User: The target is the DUF2187 domain-containing protein from Lacticaseibacillus.

Target sequence: MDTQEIALGDKVTVKKNADVPLTFKGTVEKIYVNSALLTIDDFDSEDAVVVDDLKNKTVVNFKHIRKGGKPVTAPKPEEDEKK

Starting antibody Fv, numbered sequentially along each chain: VH: QVQLVQSGAEVKKPGSSVKVSCKASGGTINKYEVGWVRQAPGQGLEWVGSVIPLFGKTNYARKFQGRVTITADKSSNIAYMELTSLRFEDTAVYYCARSSGVVYVNPETGQPEVDEVWGQGTTVTVSS VL: QSALTQPPSASGSPGQSVTISCTGTYNDVGLLLFISWYQQHAGKVPKLMIFEVSYRPSGVPDRFSGSKSGNTASLTVSGLQAEDEADYYCSSDDVGNDRMVFGGGTKLTVL

The two are predicted to dock like this:
Amino acid sequence: MDTQEIALGDKVTVKKNADVPLTFKGTVEKIYVNSALLTIDDFDSEDAVVVDDLKNKTVVNFKHIRKGGKPVTAPKPEEDEKK
Amino acid sequence: QVQLVQSGAEVKKPGSSVKVSCKASGGTINKYEVGWVRQAPGQGLEWVGSVIPLFGKTNYARKFQGRVTITADKSSNIAYMELTSLRFEDTAVYYCARSSGVVYVNPETGQPEVDEVWGQGTTVTVSS
Amino acid sequence: QSALTQPPSASGSPGQSVTISCTGTYNDVGLLLFISWYQQHAGKVPKLMIFEVSYRPSGVPDRFSGSKSGNTASLTVSGLQAEDEADYYCSSDDVGNDRMVFGGGTKLTVL
Repeated sequence: MDTQEIALGDKVTVKKNADVPLTFKGTVEKIYVNSALLTIDDFDSEDAVVVDDLKNKTVVNFKHIRKGGKPVTAPKPEEDEKK
Repeated sequence: QVQLVQSGAEVKKPGSSVKVSCKASGGTINKYEVGWVRQAPGQGLEWVGSVIPLFGKTNYARKFQGRVTITADKSSNIAYMELTSLRFEDTAVYYCARSSGVVYVNPETGQPEVDEVWGQGTTVTVSS
Repeated sequence: QSALTQPPSASGSPGQSVTISCTGTYNDVGLLLFISWYQQHAGKVPKLMIFEVSYRPSGVPDRFSGSKSGNTASLTVSGLQAEDEADYYCSSDDVGNDRMVFGGGTKLTVL
């Protein structure tokens, strides 16, 4: 599977589907076990009411998030400074 | 291991300002959320606000909106919280934390993990 | 007051189980999806014990467990030990306009 690790601040895309009510470009603000909190940055103007109802943010399961056109996966721990 | 070391205790008069620093070592704060939590004597934990240094996103608790500014210096790996127009009720220990808002998957165990680190706290006393 | 309500105190004897509740003050489906629990000993910094309802960070004993049902999240401490005497706080993400909210805290006494 050709995937990318998700990180805070990533610019990502989400297409409308059964679980997500609009297509949008967003920014990753929190990373949960299987999902991420995204801001809704760019969207079709016809979706403005939906975006306002969502308060410009929504939690999206990783399976619906694309980074550079590729699906995302949970990040690996960053290596800490050696003791 | 990442450590967060905060600046020393402050004694302030009402109406003044305080700026508390939080320096990270052994790791970066730049790709994480750095939150600020306070605790007044004998009271519970209270979220103040946060910053994600990588893109400068700040979030402030409604209670502190207009009096708090949270910043980060990415090159020095230091976050700051400034609280203005101090009141007696602002007397508290102020903690910084590199947030649990990033869940990782441990590649060896497959288990979700978080890497949350807290500073030692900075006592701010507002006294006339 | 806080969107999350905890009892002010709880107690149990060594070896027993104690459950501390954290109840949402409004019916938001997302309110309890991302509940965390913190332990704070007197004079110490808070320590994360549970994240996302039921996951334990590395190093937290498995006698600490989290769950939710309806509008209430619960922290259960089994095999109670003297060192479990501490304050316990629940927290949730993105509650209303606040990015993070804490409950009022529960003082756990080990008898």

Advisor: All structures and effects discussed here are computed predictions about the interface, not measurements.

User: The first trial is H:Y104F/L:F34K. H:Y104 lies against target P75, K76 and P77, and L:F34 against target Y32 and V59. What happens?

Advisor: The pair is predicted to be neutral, so the parent sequence stays. H:F104 keeps all three contacts, suggesting the ring matters more than the hydroxyl. L:K34 retains only target Y32, but L:L32 picks up V59 and H:K31 pairs with E78, perhaps compensating.

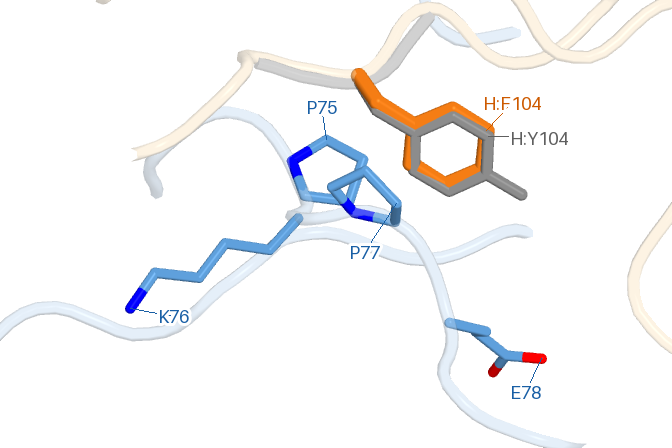
H:Y104F beside target P75, K76, P77 and E78, with the old side chain gray, the new one orange and target residues blue. Dashes in these pictures mark polar contacts in a single prediction; a bond that most other predictions lack is treated as absent in the text.

User: What about H:E33Q? This CDR-H1 glutamate only grazes target L8 and K30.

Advisor: It is computed to be unfavorable and is dropped. Glutamine just brushes target K30. Removing a negative charge near that lysine probably costs some attraction, even without close contact.

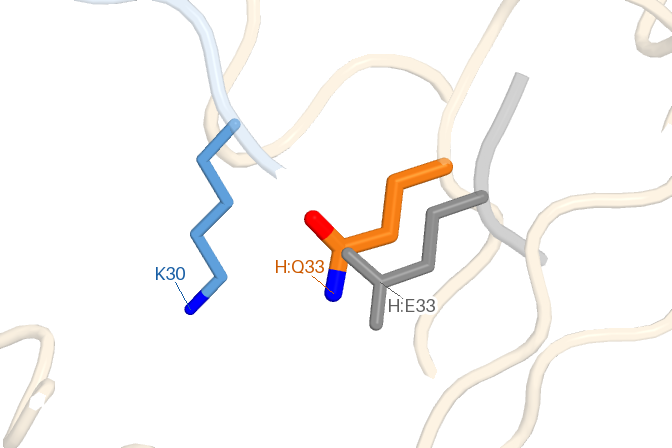
H:E33Q near target K30.

User: And H:G101L in CDR-H3, where glycine makes a backbone hydrogen bond to target I31?

Advisor: That is a predicted gain, and it enters the parent sequence. Leucine keeps the bond and adds packing against target L8 and K30, likely filling space that glycine leaves empty. H:L54 also reaches target L8, though H:V105 loses its backbone bond to P75.

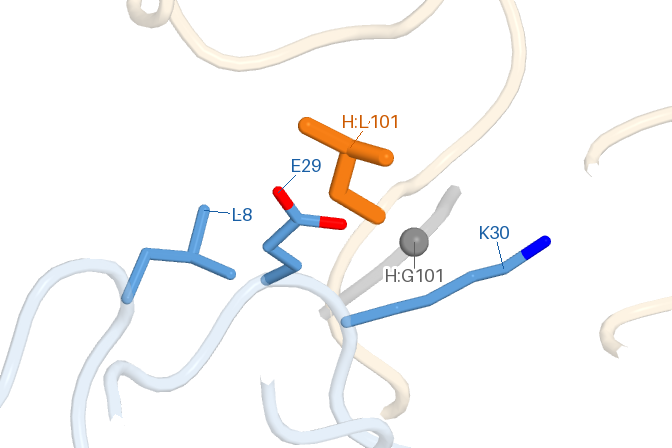
H:G101L with target L8, E29 and K30.

User: Next is L:Y55R/L:D93I. L:Y55 rests on target V33, while L:D93 forms a salt bridge with target K30 and a hydrogen bond with Y32.

Advisor: The modelled interaction gets weaker, so neither is kept. L:R55 still meets target V33, but L:I93 hardly reaches K30 or Y32. Isoleucine cannot replace the carboxylate's polar bonds, a plausible cause, although the edits are not separated.

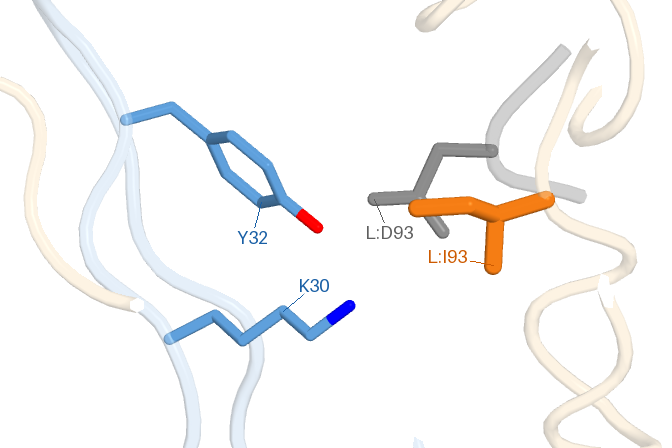
L:D93I with target K30 and Y32.

User: How does H:P112Y/L:G96K fare? The CDR-H3 proline contacts target V33, and the CDR-L3 glycine skims target K55 and K57.

Advisor: The pair is predicted to boost binding, and both carry forward. H:Y112 stays on target V33, L:K96 remains peripheral, and H:V105 regains its backbone bond to P75. Tyrosine may cover the valine better, but neither edit can take sole credit.

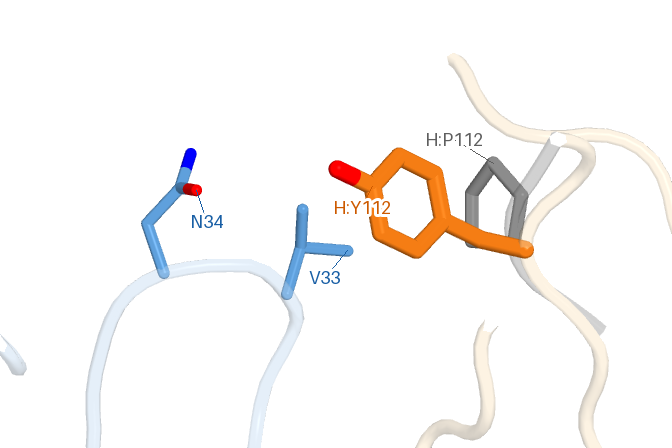
H:P112Y beside target V33 and N34.

User: What does H:V102T do? The valine nestles against target L8, I31 and P75.

Advisor: The prediction is essentially unchanged, as is the parent sequence. Threonine, branched like valine but more polar, keeps target I31 and P75 and lets go of L8, apparently at little cost.

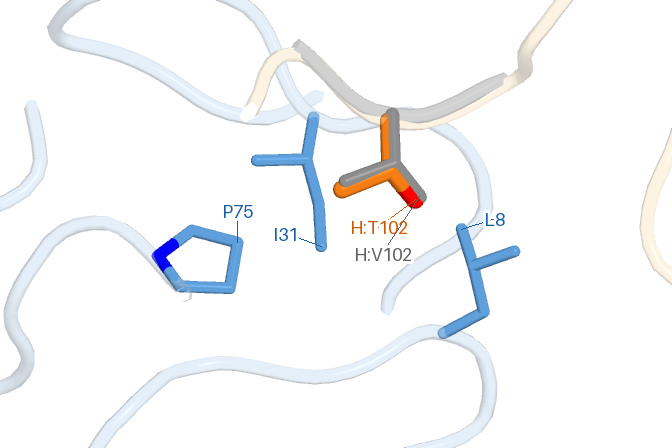
H:V102T with target L8, I31 and P75.

User: And H:V34I, at a CDR-H1 position with no stable target contact?

Advisor: It is predicted to be neutral and is not adopted. Isoleucine makes no lasting contact either, so its extra carbon seems irrelevant to the interface.

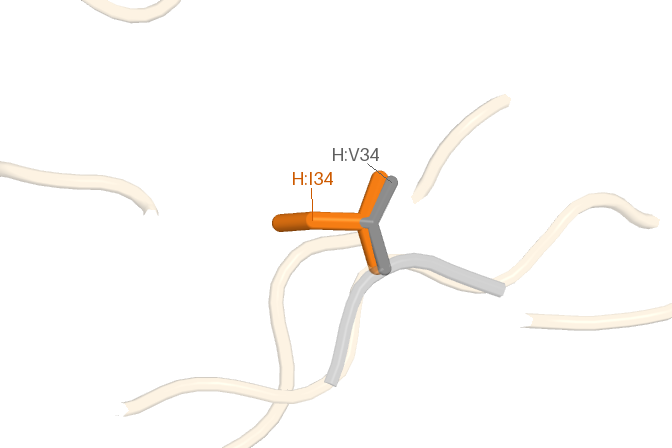
H:V34I, with no target residue close enough to draw.

User: Consider H:V105L/H:Y112V. H:V105 has that backbone bond to target P75, and H:Y112 leans on target V33.

Advisor: There is no clear predicted gain or loss, and the parent sequence stands. H:L105 gives up the bond and meets target V33, from which H:V112 largely withdraws. L:F51 gains contact with V33 while H:V103 loses it, so the rearrangements may cancel.

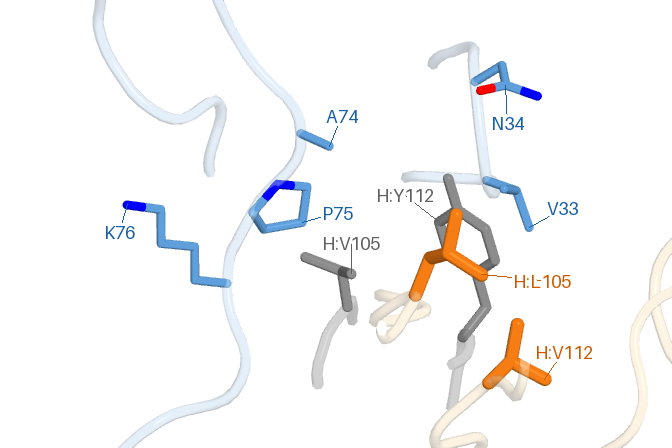
H:V105L/H:Y112V with target V33, N34, A74, P75 and K76.

User: What of L:E52N/L:Y55W in CDR-L2? L:E52 lies along target Y32 and V33 and hydrogen-bonds to the V33 backbone. L:Y55 also touches V33.

Advisor: Together they are predicted to be deleterious and are discarded. L:W55 keeps its contact, but L:N52 loses the hydrogen bond and most of its packing, and L:D93 no longer bonds to target Y32. Asparagine may be too short, though tryptophan could share the blame.

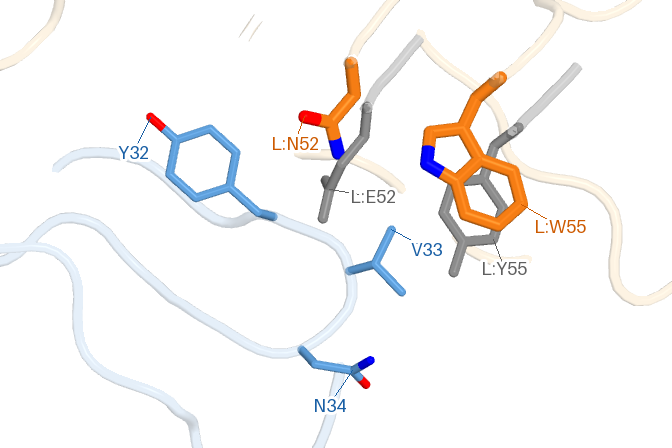
L:E52N/L:Y55W with target Y32, V33 and N34.

User: Now H:V102T returns, as H:V102T/H:V105Y. H:V102 contacts target L8, I31 and P75, and H:V105 bonds to the P75 backbone.

Advisor: This combination is computed to be favorable and becomes the parent sequence. H:T102 again keeps target I31 and P75, H:Y105 preserves the backbone bond, and H:N106 gains contact with P77. Since H:V102T alone is neutral, the benefit probably comes from tyrosine or the pairing, perhaps by settling the loop against the target's prolines.

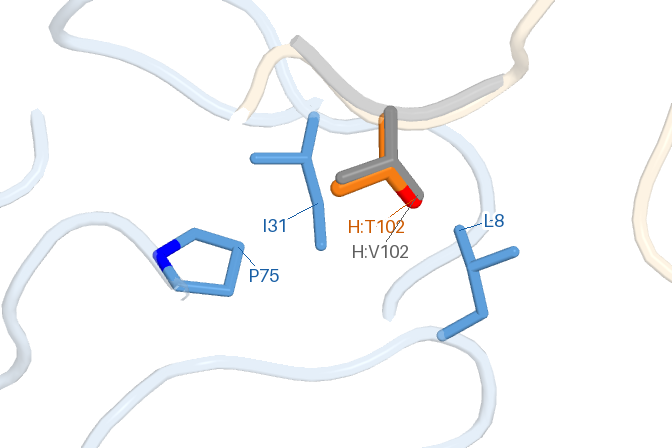
H:V102T beside target L8, I31 and P75.

User: What about H:L101F? Leucine sits against target L8 and K30, with its backbone bonded to I31.

Advisor: It brings a large predicted loss, so leucine stays. Phenylalanine keeps those contacts, but H:L54 loses target L8, and H:F55 loses G9 and E29. The bulky ring may push CDR-H2 away.

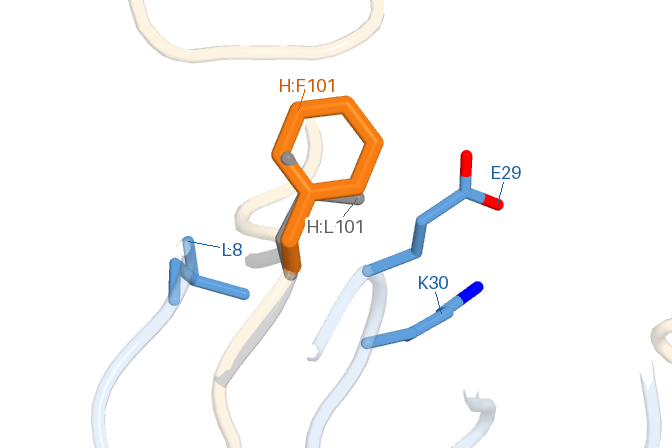
H:L101F with target L8, E29 and K30.

User: And H:T58I in CDR-H2, where threonine has no persistent target contact?

Advisor: Predicted binding holds about level, and the edit is left out. Isoleucine also stays clear of the target, which likely explains the indifference.

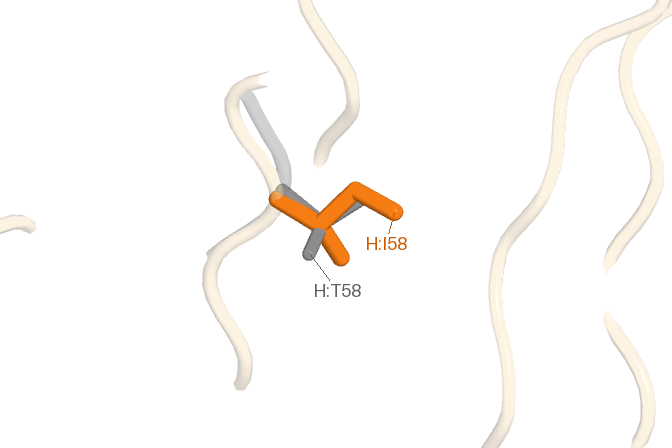
H:T58I, with no target residue within drawing range.

User: How about H:L101D/H:P107A? H:L101 engages target L8, K30 and I31, and H:P107 touches target K76.

Advisor: The modelled interaction gets much weaker, and both are rejected. H:D101 keeps the backbone bond and forms a salt bridge with target K30, but loses L8. H:A107 has no stable contact. Placing a charge beside a hydrophobic residue may cost more than the bridge returns, and losing proline may loosen the loop.

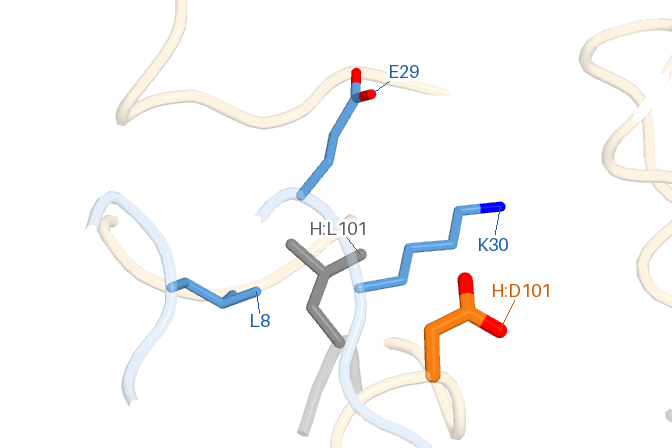
H:L101D with target L8, E29 and K30.

User: What follows from H:Y112F/L:F51L? H:Y112 rests on target V33, which the framework residue L:F51 only brushes.

Advisor: The pair is predicted to diminish binding and is not retained. Both positions keep similar contacts, yet H:L54 loses target L8, H:Y105 its bond to P75, and H:N106 its contact with P77. The loops may shift, but the local contacts do not explain why.

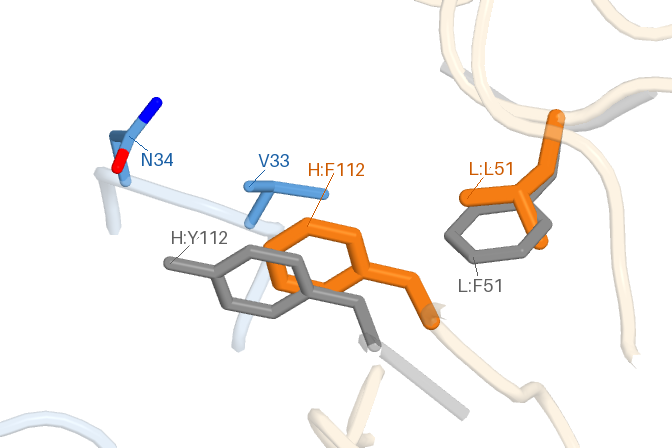
H:Y112F/L:F51L near target V33 and N34.

User: And H:L101I/L:F51Y? Again, H:L101 meets target L8, K30 and I31, and L:F51 grazes target V33.

Advisor: These are predicted to be neutral, leaving the parent sequence in place. Both preserve their contacts, and H:E33 gains a salt bridge with target K30. A similarly sized aliphatic side chain appears to suit H:101.

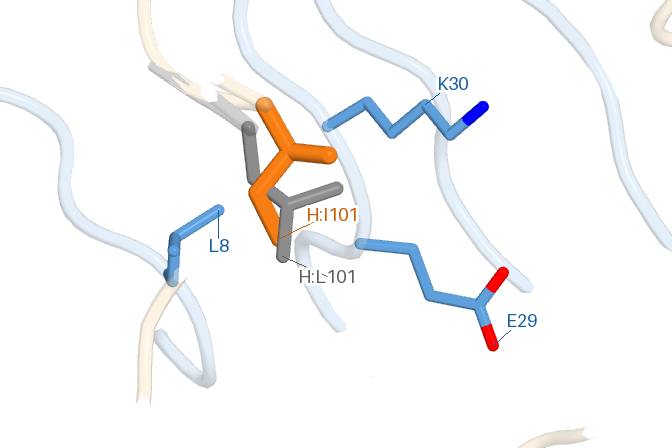
H:L101I with target L8, E29 and K30.

User: What about L:E52F? The glutamate contacts target Y32 and V33 and accepts a hydrogen bond from the V33 backbone.

Advisor: The result is a predicted loss, so glutamate remains. Phenylalanine touches both residues but cannot make the bond, and CDR-H3 loses contacts with target V33, P75 and P77. As with asparagine here, the missing bond is a likely contributor.

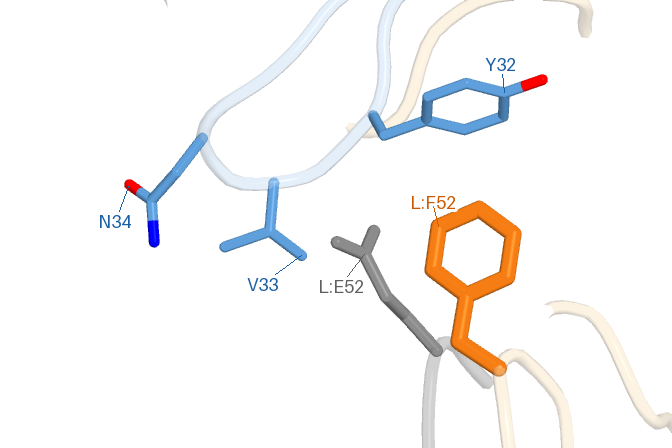
L:E52F with target Y32, V33 and N34.

User: Which design comes out best overall?

Advisor: The one carrying H:G101L/H:V102T/H:V105Y/H:P112Y/L:G96K. It shows a large predicted gain over the start, with a confidently modelled interface.

Final sequence: VH: QVQLVQSGAEVKKPGSSVKVSCKASGGTINKYEVGWVRQAPGQGLEWVGSVIPLFGKTNYARKFQGRVTITADKSSNIAYMELTSLRFEDTAVYYCARSSLTVYYNPETGQYEVDEVWGQGTTVTVSS VL: QSALTQPPSASGSPGQSVTISCTGTYNDVGLLLFISWYQQHAGKVPKLMIFEVSYRPSGVPDRFSGSKSGNTASLTVSGLQAEDEADYYCSSDDVKNDRMVFGGGTKLTVL

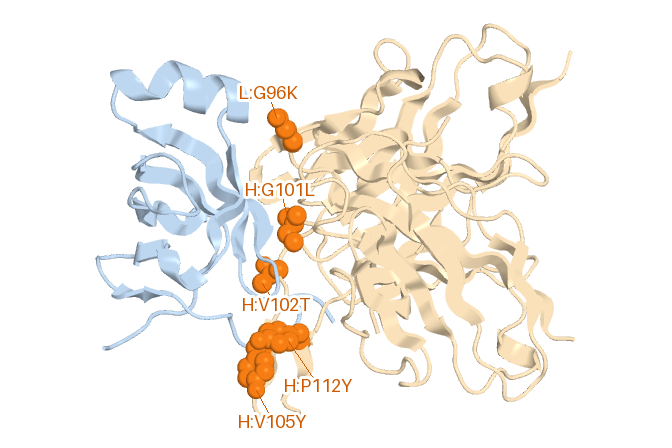
The whole final complex, with the target pale blue, the binder pale orange and side chains that differ from the start as orange spheres.

User: What does this target want from a binder?

Advisor: The predictions favor a CDR-H3 that bonds backbone to backbone with target I31, through H:101 and H:103, and with P75, through H:105. H:101 does best with leucine or isoleucine against target L8 and K30. An aromatic ring at H:104 covers target P75 to P77, and H:102 accepts valine or threonine. Tyrosines at H:105 and H:112 belong to the favored design, though each arrives with a partner edit.

Around that core, the predictions favor keeping acidic side chains: H:E33 and L:D93 near target K30, and L:E52 at the V33 backbone. They disfavor removing those charges or putting phenylalanine at H:101, and aspartate there fares badly alongside H:P107A. Edits away from the target, at H:34 and H:58, offer no predicted benefit.